# Nanobody variants against the Ribonuclease P protein of Nitrosomonas eutropha

The target is the protein component of Ribonuclease P from Nitrosomonas eutropha. All structures here are computed models, and every binding outcome is a prediction drawn from them, not a measurement.

Target sequence: MTTEHVYSLPKSCRLRKADEFRAVLRHRTVFESLSLRLHIKLKPINDGYARIGLIVAKKIERKAVRRNRIKRLIREAFRKHRQVVQGMDCVMQLRRSVEPSDSARIYQEAVTLLHKAARQL

Starting nanobody (VHH): ELQLVESGGGLVQAGGSLTVSCAASGDVSGIFQIGWSRQAPGKERELVAEIRNGESPKYADTVKGRFTISRDNAKNTLYLQMNSLKPEDTAMYYCAAYYVSGGRVRHHWGQGTQVTVSG

Here is the predicted structure of the unmutated complex.
């Protein structure tokens, strides 16, 4: 069995249903950075995969190309660091509009929040 | 590293009772969630019961009122008291934990203990 795609983000690692998002948001375990808010919920003991859902609202970031860039950066951060948050369902939410020049900061903010969640357990 | 060793499984008649134990050793201080899952032949593994730090125990609907999960922190041992056992409770029972080690969340499973309910 090969594990060549350790950093791949399979579709099974994404929150898809509205009730899954609501469950994480209702749990109210929250970590914040300048631009991002991370909500987490611990999963049952028999389910070890980390999952991510994204909220990048049009009212916060009006241009679609910018919303897609932010989503891509957050997914990449999660993809590379999901081992840190095994056992958590996560929702990463944009809090404010972000200039394209701040892309590296958004990535680092996402990574920092993921590690913060693991440390605060 | 964390080690989880289950024991106490065996053969029991329907309507009977049995307690299974899970002894934890190693990185036990990092455990924040621990519990029992079970797997019957040909079926998927299912949650039975779990304890999360700071929260009341949770149970699968199929075992509520019959099973009780508890832990003895002095002995680093998790217990599952199973009462009113039914043939459908027959399964391999696994202890599992989430724990923090090296700044990362880890997921560890024991090897399991067989519970067989006859009659």
């Amino acid at each position: 069995m090969t594990t060549e795609h350790v950093y791949s983000l399979p579709k099974s690692c994404r929150l898809r249903k509205a009730d899954e998002f609501r469950a994480v948001l209702r749990h109210r375990t929250v970590f914040e950075s300048l631009s991002l808010r991370l909500h987490i919920k611990l999963k049952p003991i028999n389910d070890g995969y980390a999952r991510i859902g994204l909220i990048v609202a049009k009212k916060i970031e009006r241009k679609a190309v910018r919303r897609n860039r932010i989503k891509r950066l957050i997914r990449e951060a999660f993809r590379k660091h999901r081992q840190v948050v095994q056992g958590m369902d996560c929702v990463m939410q944009l809090r404010r509009s972000v200039e394209p020049s701040d892309s590296a900061r958004i990535y680092q903010e996402a990574v920092t929040l993921l590690h913060k969640a693991a440390r605060q357990l | 590293e964390l080690q989880l060793v289950e024991s106490g499984g065996g053969l029991v008649q329907a309507g009977g009772s049995l307690t299974v134990s899970c002894a934890a050793s190693g990185d036990v201080s990092g455990i924040f969630q621990i519990g029992w899952s079970r797997q019957a032949p040909g079926k998927e593994r299912e949650l039975v019961a779990e304890i999360r730090n700071g929260e009341s125990p949770k149970y699968a609907d199929t075992v509520k009122g019959r099973f009780t999960i508890s832990r003895d922190n002095a002995k680093n041992t998790l217990y599952l008291q199973m009462n009113s056992l039914k043939p459908e409770d027959t399964a391999m029972y696994y202890c599992a934990a989430y724990y923090v080690s090296g700044g990362r969340v880890r997921h560890h499973w024991g090897q399991g203990t067989q519970v067989t309910v006859s009659g």

Numbering runs sequentially along each chain and follows no antibody scheme. Every change is made in the binder and judged against the working design, the best variant so far.

The starting design sits on target residues L42 to G48, mostly loop. Binder Q33, E50, R52, Y98 and H107 hydrogen-bond to the backbone of this stretch, while binder F32 and W109 rest against target L42 and N46, respectively. Nearby, binder V105 pairs backbone to backbone with target V84, and binder V100 lies against target L121.

## Trial 1: Q33→T

Q33→T is predicted to bind much worse. In CDR1, the glutamine hydrogen-bonds to the backbone of target K43 and leans on target I45. With threonine, no reliable pose emerges. Its branch close to the backbone may fit poorly beside the target loop.

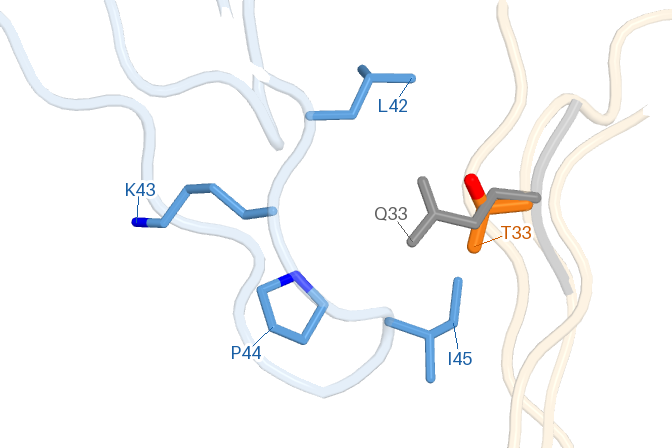
Q33→T laid onto the earlier pose near target L42 to I45, with the old side chain gray, the new one orange and target residues blue. Each close-up shows one of several predicted models, with close polar atoms joined by dashes; the text counts only contacts that most of the models share.

## Trial 2: R104→E

With R104→E, the nanobody is predicted to bind far more weakly. This CDR3 arginine only grazes target Q83 and V84, yet the glutamate variant has no dependable placement. Such light contacts explain little, though a carboxylate may be unwelcome beside the nonpolar valine.

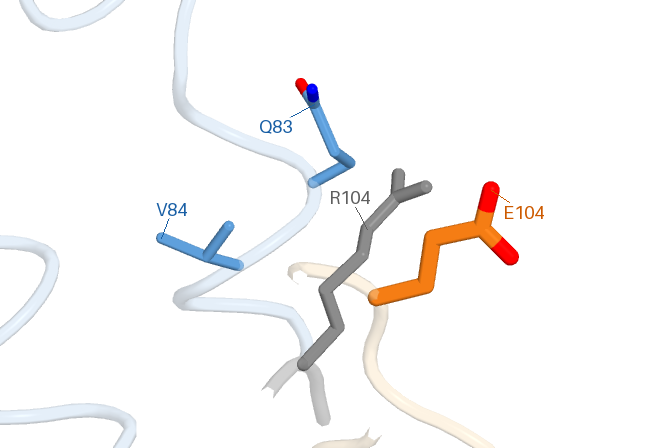
R104→E beside target Q83 and V84.

## Trial 3: V105→L

V105→L is predicted to bind worse. Besides its backbone bond to target V84, this CDR3 valine fits against target Q86 and A118. Leucine leaves the pose uncertain. It is also hydrophobic but reaches farther, which could push the paired backbones apart.

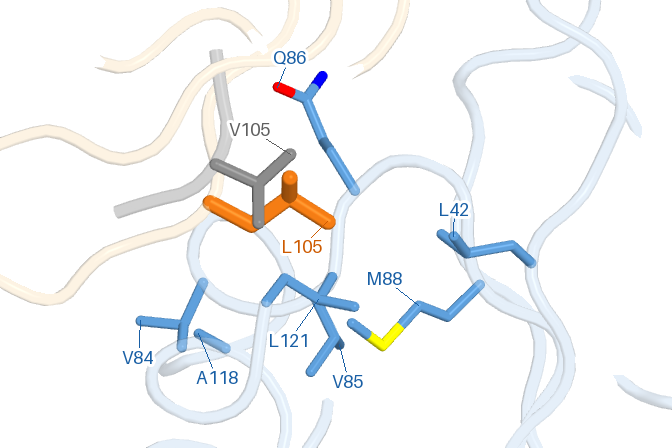
V105→L among target V84, Q86, M88, A118 and L121.

## Trial 4: G35→M

The G35→M variant is predicted to bind much more weakly. The CDR1 glycine just brushes target I45, and the methionine variant cannot be placed with confidence. A long side chain probably takes up room that the target loop needs.

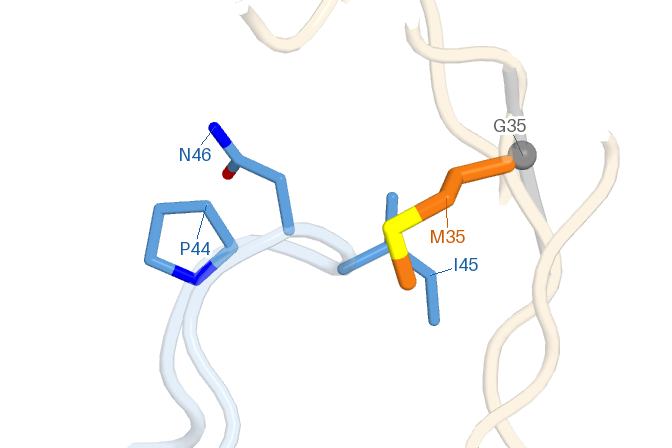
G35→M overlaid on the earlier pose, with target P44, I45 and N46.

## Trial 5: G103→A

G103→A is predicted to bind about as well as the working design, and is not kept. Either residue at this CDR3 position makes only glancing contact with target V84 and A118, so the added methyl group seems to have little to act on.

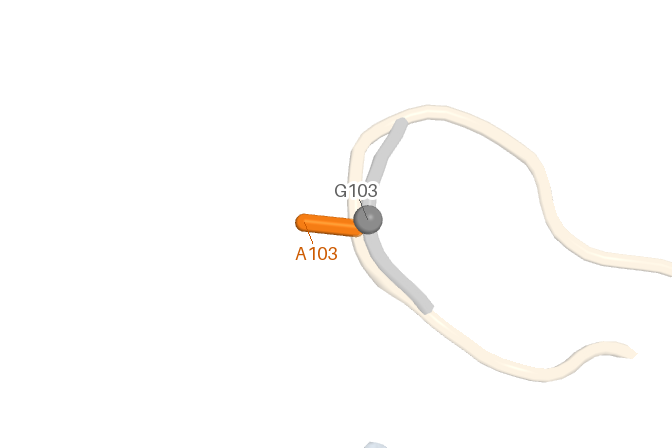
G103→A, with no target residue close enough to be drawn.

## Trial 6: R104→A

R104→A is predicted to bind better and becomes the working design. Where arginine skims target Q83 and V84, alanine settles against V84. Together with the glutamate result, this suggests that the helical patch prefers a small nonpolar neighbor to a long charged one.

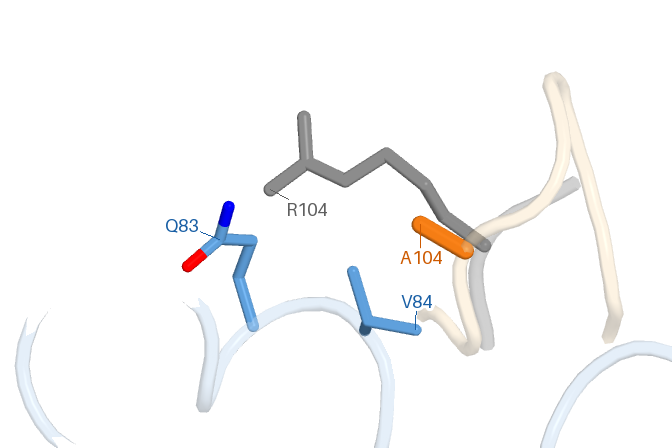
R104→A beside target Q83 and V84.

## Trial 7: R106→K

Predicted binding is essentially unchanged by R106→K, so the working design stands. Both side chains are positively charged, and both make only marginal contact with target Q86 from this CDR3 position.

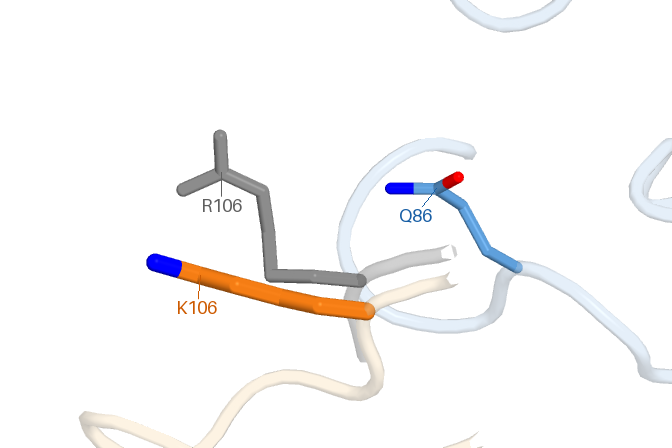
R106→K next to target Q86.

## Trial 8: Q33→A

Q33→A is predicted to bind more tightly and is carried forward. Alanine gives up the hydrogen bond to the target K43 backbone and hardly reaches target I45, but the surrounding contacts shift. Binder R52 now bonds to that K43 backbone, and binder framework residue L47 meets target I45 and N46. In exchange, binder E50, R52 and Y98 lose their packing against target P44, L42 and G48, respectively.

A smaller residue may let the target loop seat more comfortably. The threonine result therefore looks more like a problem of shape than of a missing hydrogen bond.

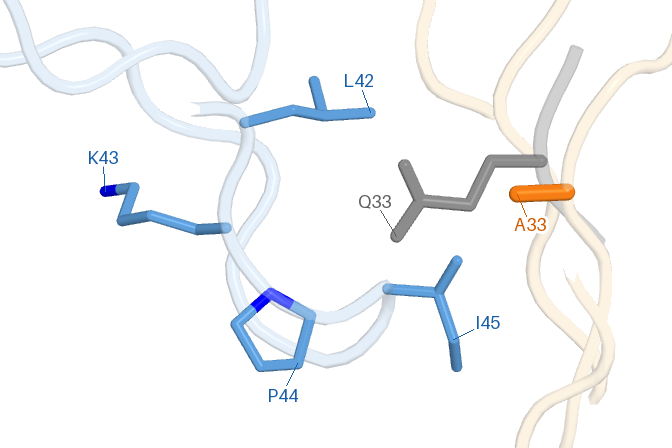
Q33→A alongside target L42, K43, P44 and I45.

## Trial 9: R52→K

R52→K is predicted to bind far worse. The CDR2 arginine hydrogen-bonds to the backbone of both target L42 and K43, whereas lysine yields no convincing pose. The charge is the same, so the difference probably lies in the broad guanidinium group, which can bridge neighboring carbonyls.

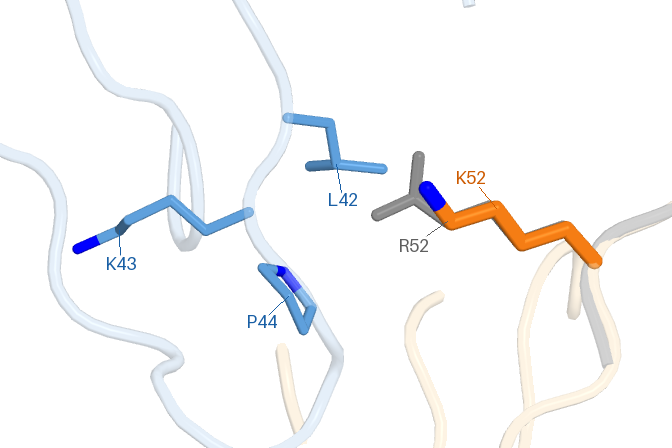
R52→K superimposed on the earlier pose, near target L42, K43 and P44.

## Trial 10: Y98→V

With Y98→V, the design is predicted to bind much more weakly. This CDR3 tyrosine lies along target L42 to I45 and G87, and hydrogen-bonds to the backbone of target K43, P44 and D47. The valine variant finds no settled position, plausibly because it lacks both the ring's surface and the hydroxyl.

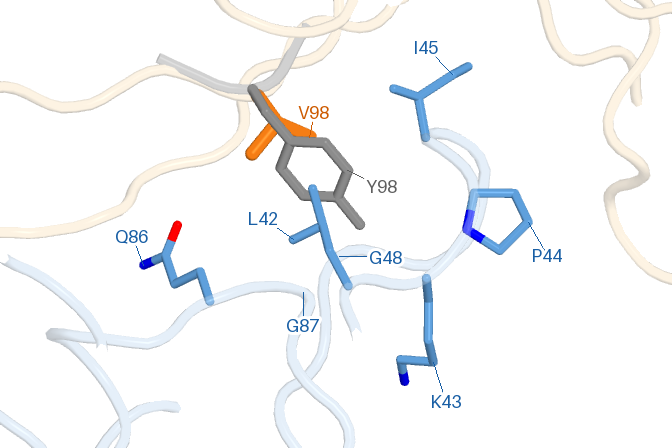
Y98→V on the earlier pose, among target L42 to I45, G48 and G87.

## Trial 11: H107→R

H107→R is predicted to bind much worse. In CDR3, the histidine hydrogen-bonds to the target I45 backbone and sits against target G48, while its own backbone bonds to target Q86. Arginine gives no trustworthy pose and may be too long for a spot that suits a compact ring.

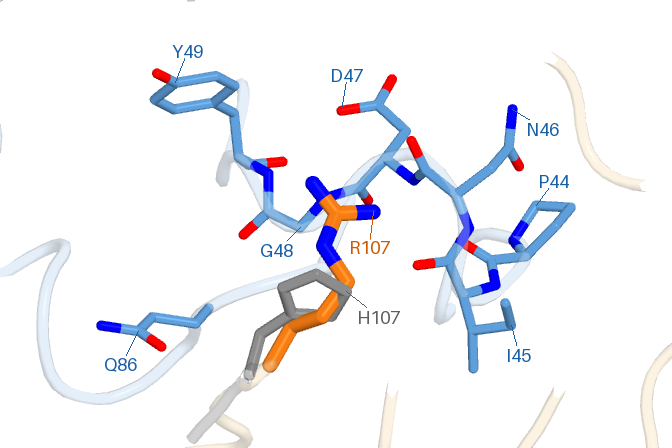
H107→R laid onto the earlier pose, with target P44 to Y49 and Q86.

## Trial 12: Y98→T

The Y98→T variant is predicted to bind far more weakly. Tyrosine's packing and hydrogen bonds along the target loop give way to an unresolved pose. Threonine has a hydroxyl, but presumably holds it too close to its own backbone to reach the same partners.

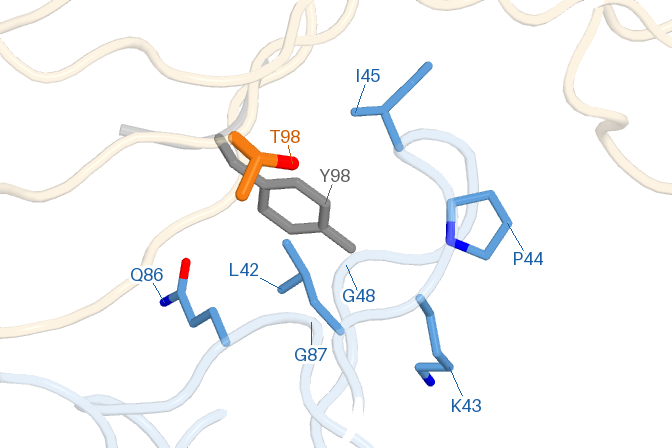
Y98→T on the earlier pose, among target L42 to I45, G48 and G87.

## Trial 13: Y98→F + R106→L

Together, Y98→F + R106→L are predicted to bind much worse. Phenylalanine keeps the ring but drops the hydroxyl that bonds to the target backbone, and leucine replaces an arginine that scarcely meets target Q86. The pair has no reliable placement. The missing hydroxyl is a plausible cause, but neither change is tested alone.

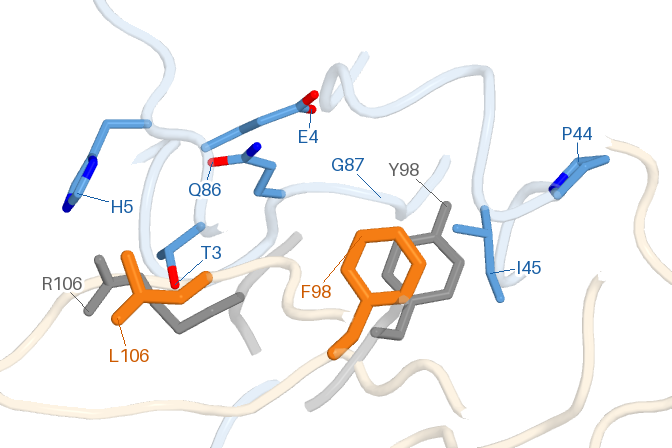
Y98→F + R106→L with target T3 to H5, P44, I45, Q86 and G87.

## Trial 14: G35→Q

G35→Q is predicted to bind far worse. Glycine sits at the edge of contact with target I45, and glutamine leaves the complex poorly defined. Polar glutamine fares like nonpolar methionine, which points to bulk as the likely problem.

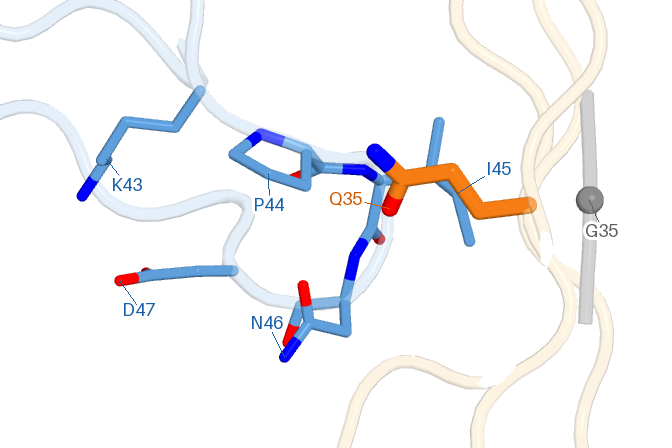
G35→Q overlaid on the earlier pose, near target K43 to D47.

## Trial 15: V100→A + R106→K

V100→A + R106→K is predicted to bind better, and both changes enter the working design. By this stage the CDR3 valine only grazes target L121, and alanine makes no lasting target contact. Lysine brushes target Q86 as arginine does. Since R106→K alone is neutral in an earlier background, V100→A is the likelier contributor, though the contacts do not explain the gain.

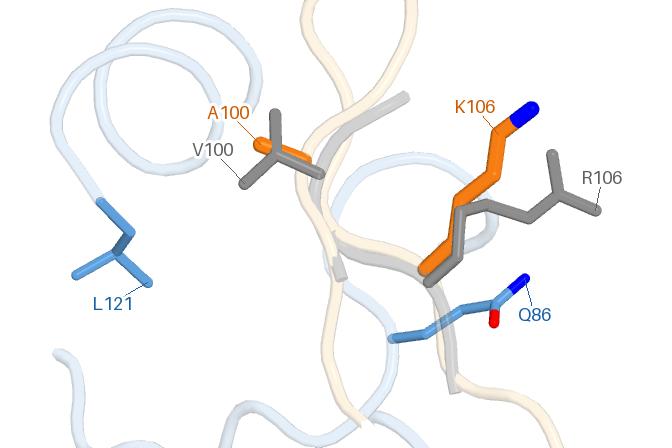
V100→A + R106→K with target Q86 and L121.

## Trial 16: R52→K + K106→L

With R52→K + K106→L, the nanobody is predicted to bind much more weakly. The pair removes the arginine that bridges the backbone of target L42 and K43, along with the lysine near target Q86, and no clear pose remains. R52→K alone causes a large predicted loss in trial 9, so it could account for this one. The leucine's share is unknown.

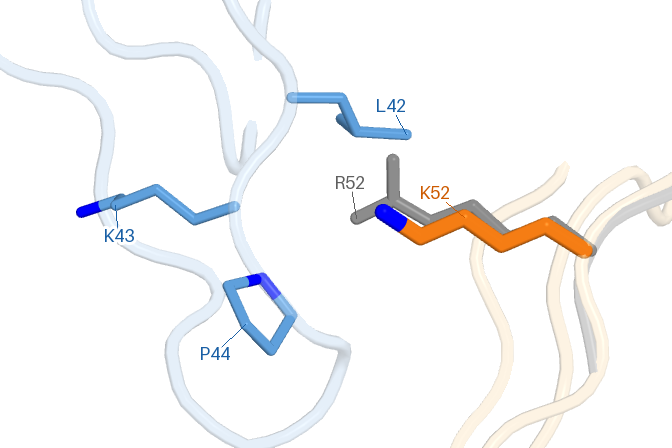
R52→K laid onto the earlier pose, beside target L42, K43 and P44.

## The final design

The best design comes from trial 15 and carries Q33→A + V100→A + R104→A + R106→K. It is predicted to bind far more tightly than the start, with moderate confidence in the modelled interface.

Final sequence: ELQLVESGGGLVQAGGSLTVSCAASGDVSGIFAIGWSRQAPGKERELVAEIRNGESPKYADTVKGRFTISRDNAKNTLYLQMNSLKPEDTAMYYCAAYYASGGAVKHHWGQGTQVTVSG

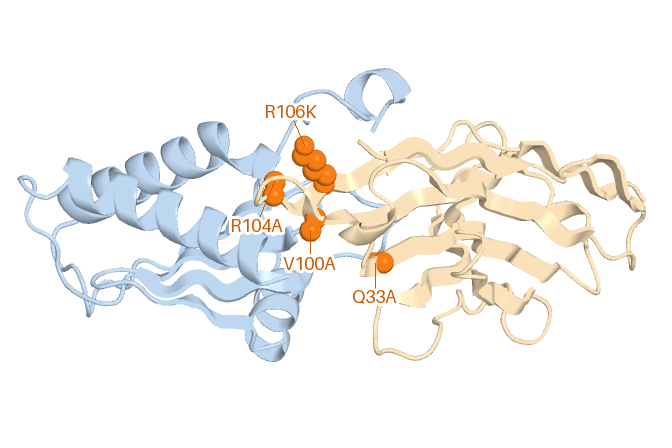
The whole final complex, with the target pale blue, the binder pale orange and side chains that differ from the start as orange spheres.

## What this target wants from a binder

The predictions favor a binder that hydrogen-bonds to the exposed backbone of target L42 to G48. Tyrosine at binder position 98, arginine at 52 and histidine at 107 carry this part of the interface, joined by binder E50. Binder F32, L47, A96 and W109 add packing around target L42 to N46, although these and E50 are never varied. At the neighboring patch, binder V105 pairs with the backbone of target V84 and Q86 and fits against target M88, A118 and L121.

Around these anchors, the predictions favor small binder residues: glycine at 35, alanine at 33 and 104, and probably alanine at 100. Position 103 accepts glycine or alanine, and 106 accepts arginine or lysine. They disfavor bulk at 35, threonine at 33, glutamate at 104 and leucine at 105, as well as replacing R52, Y98 or H107, even with a residue that keeps the charge or the hydroxyl.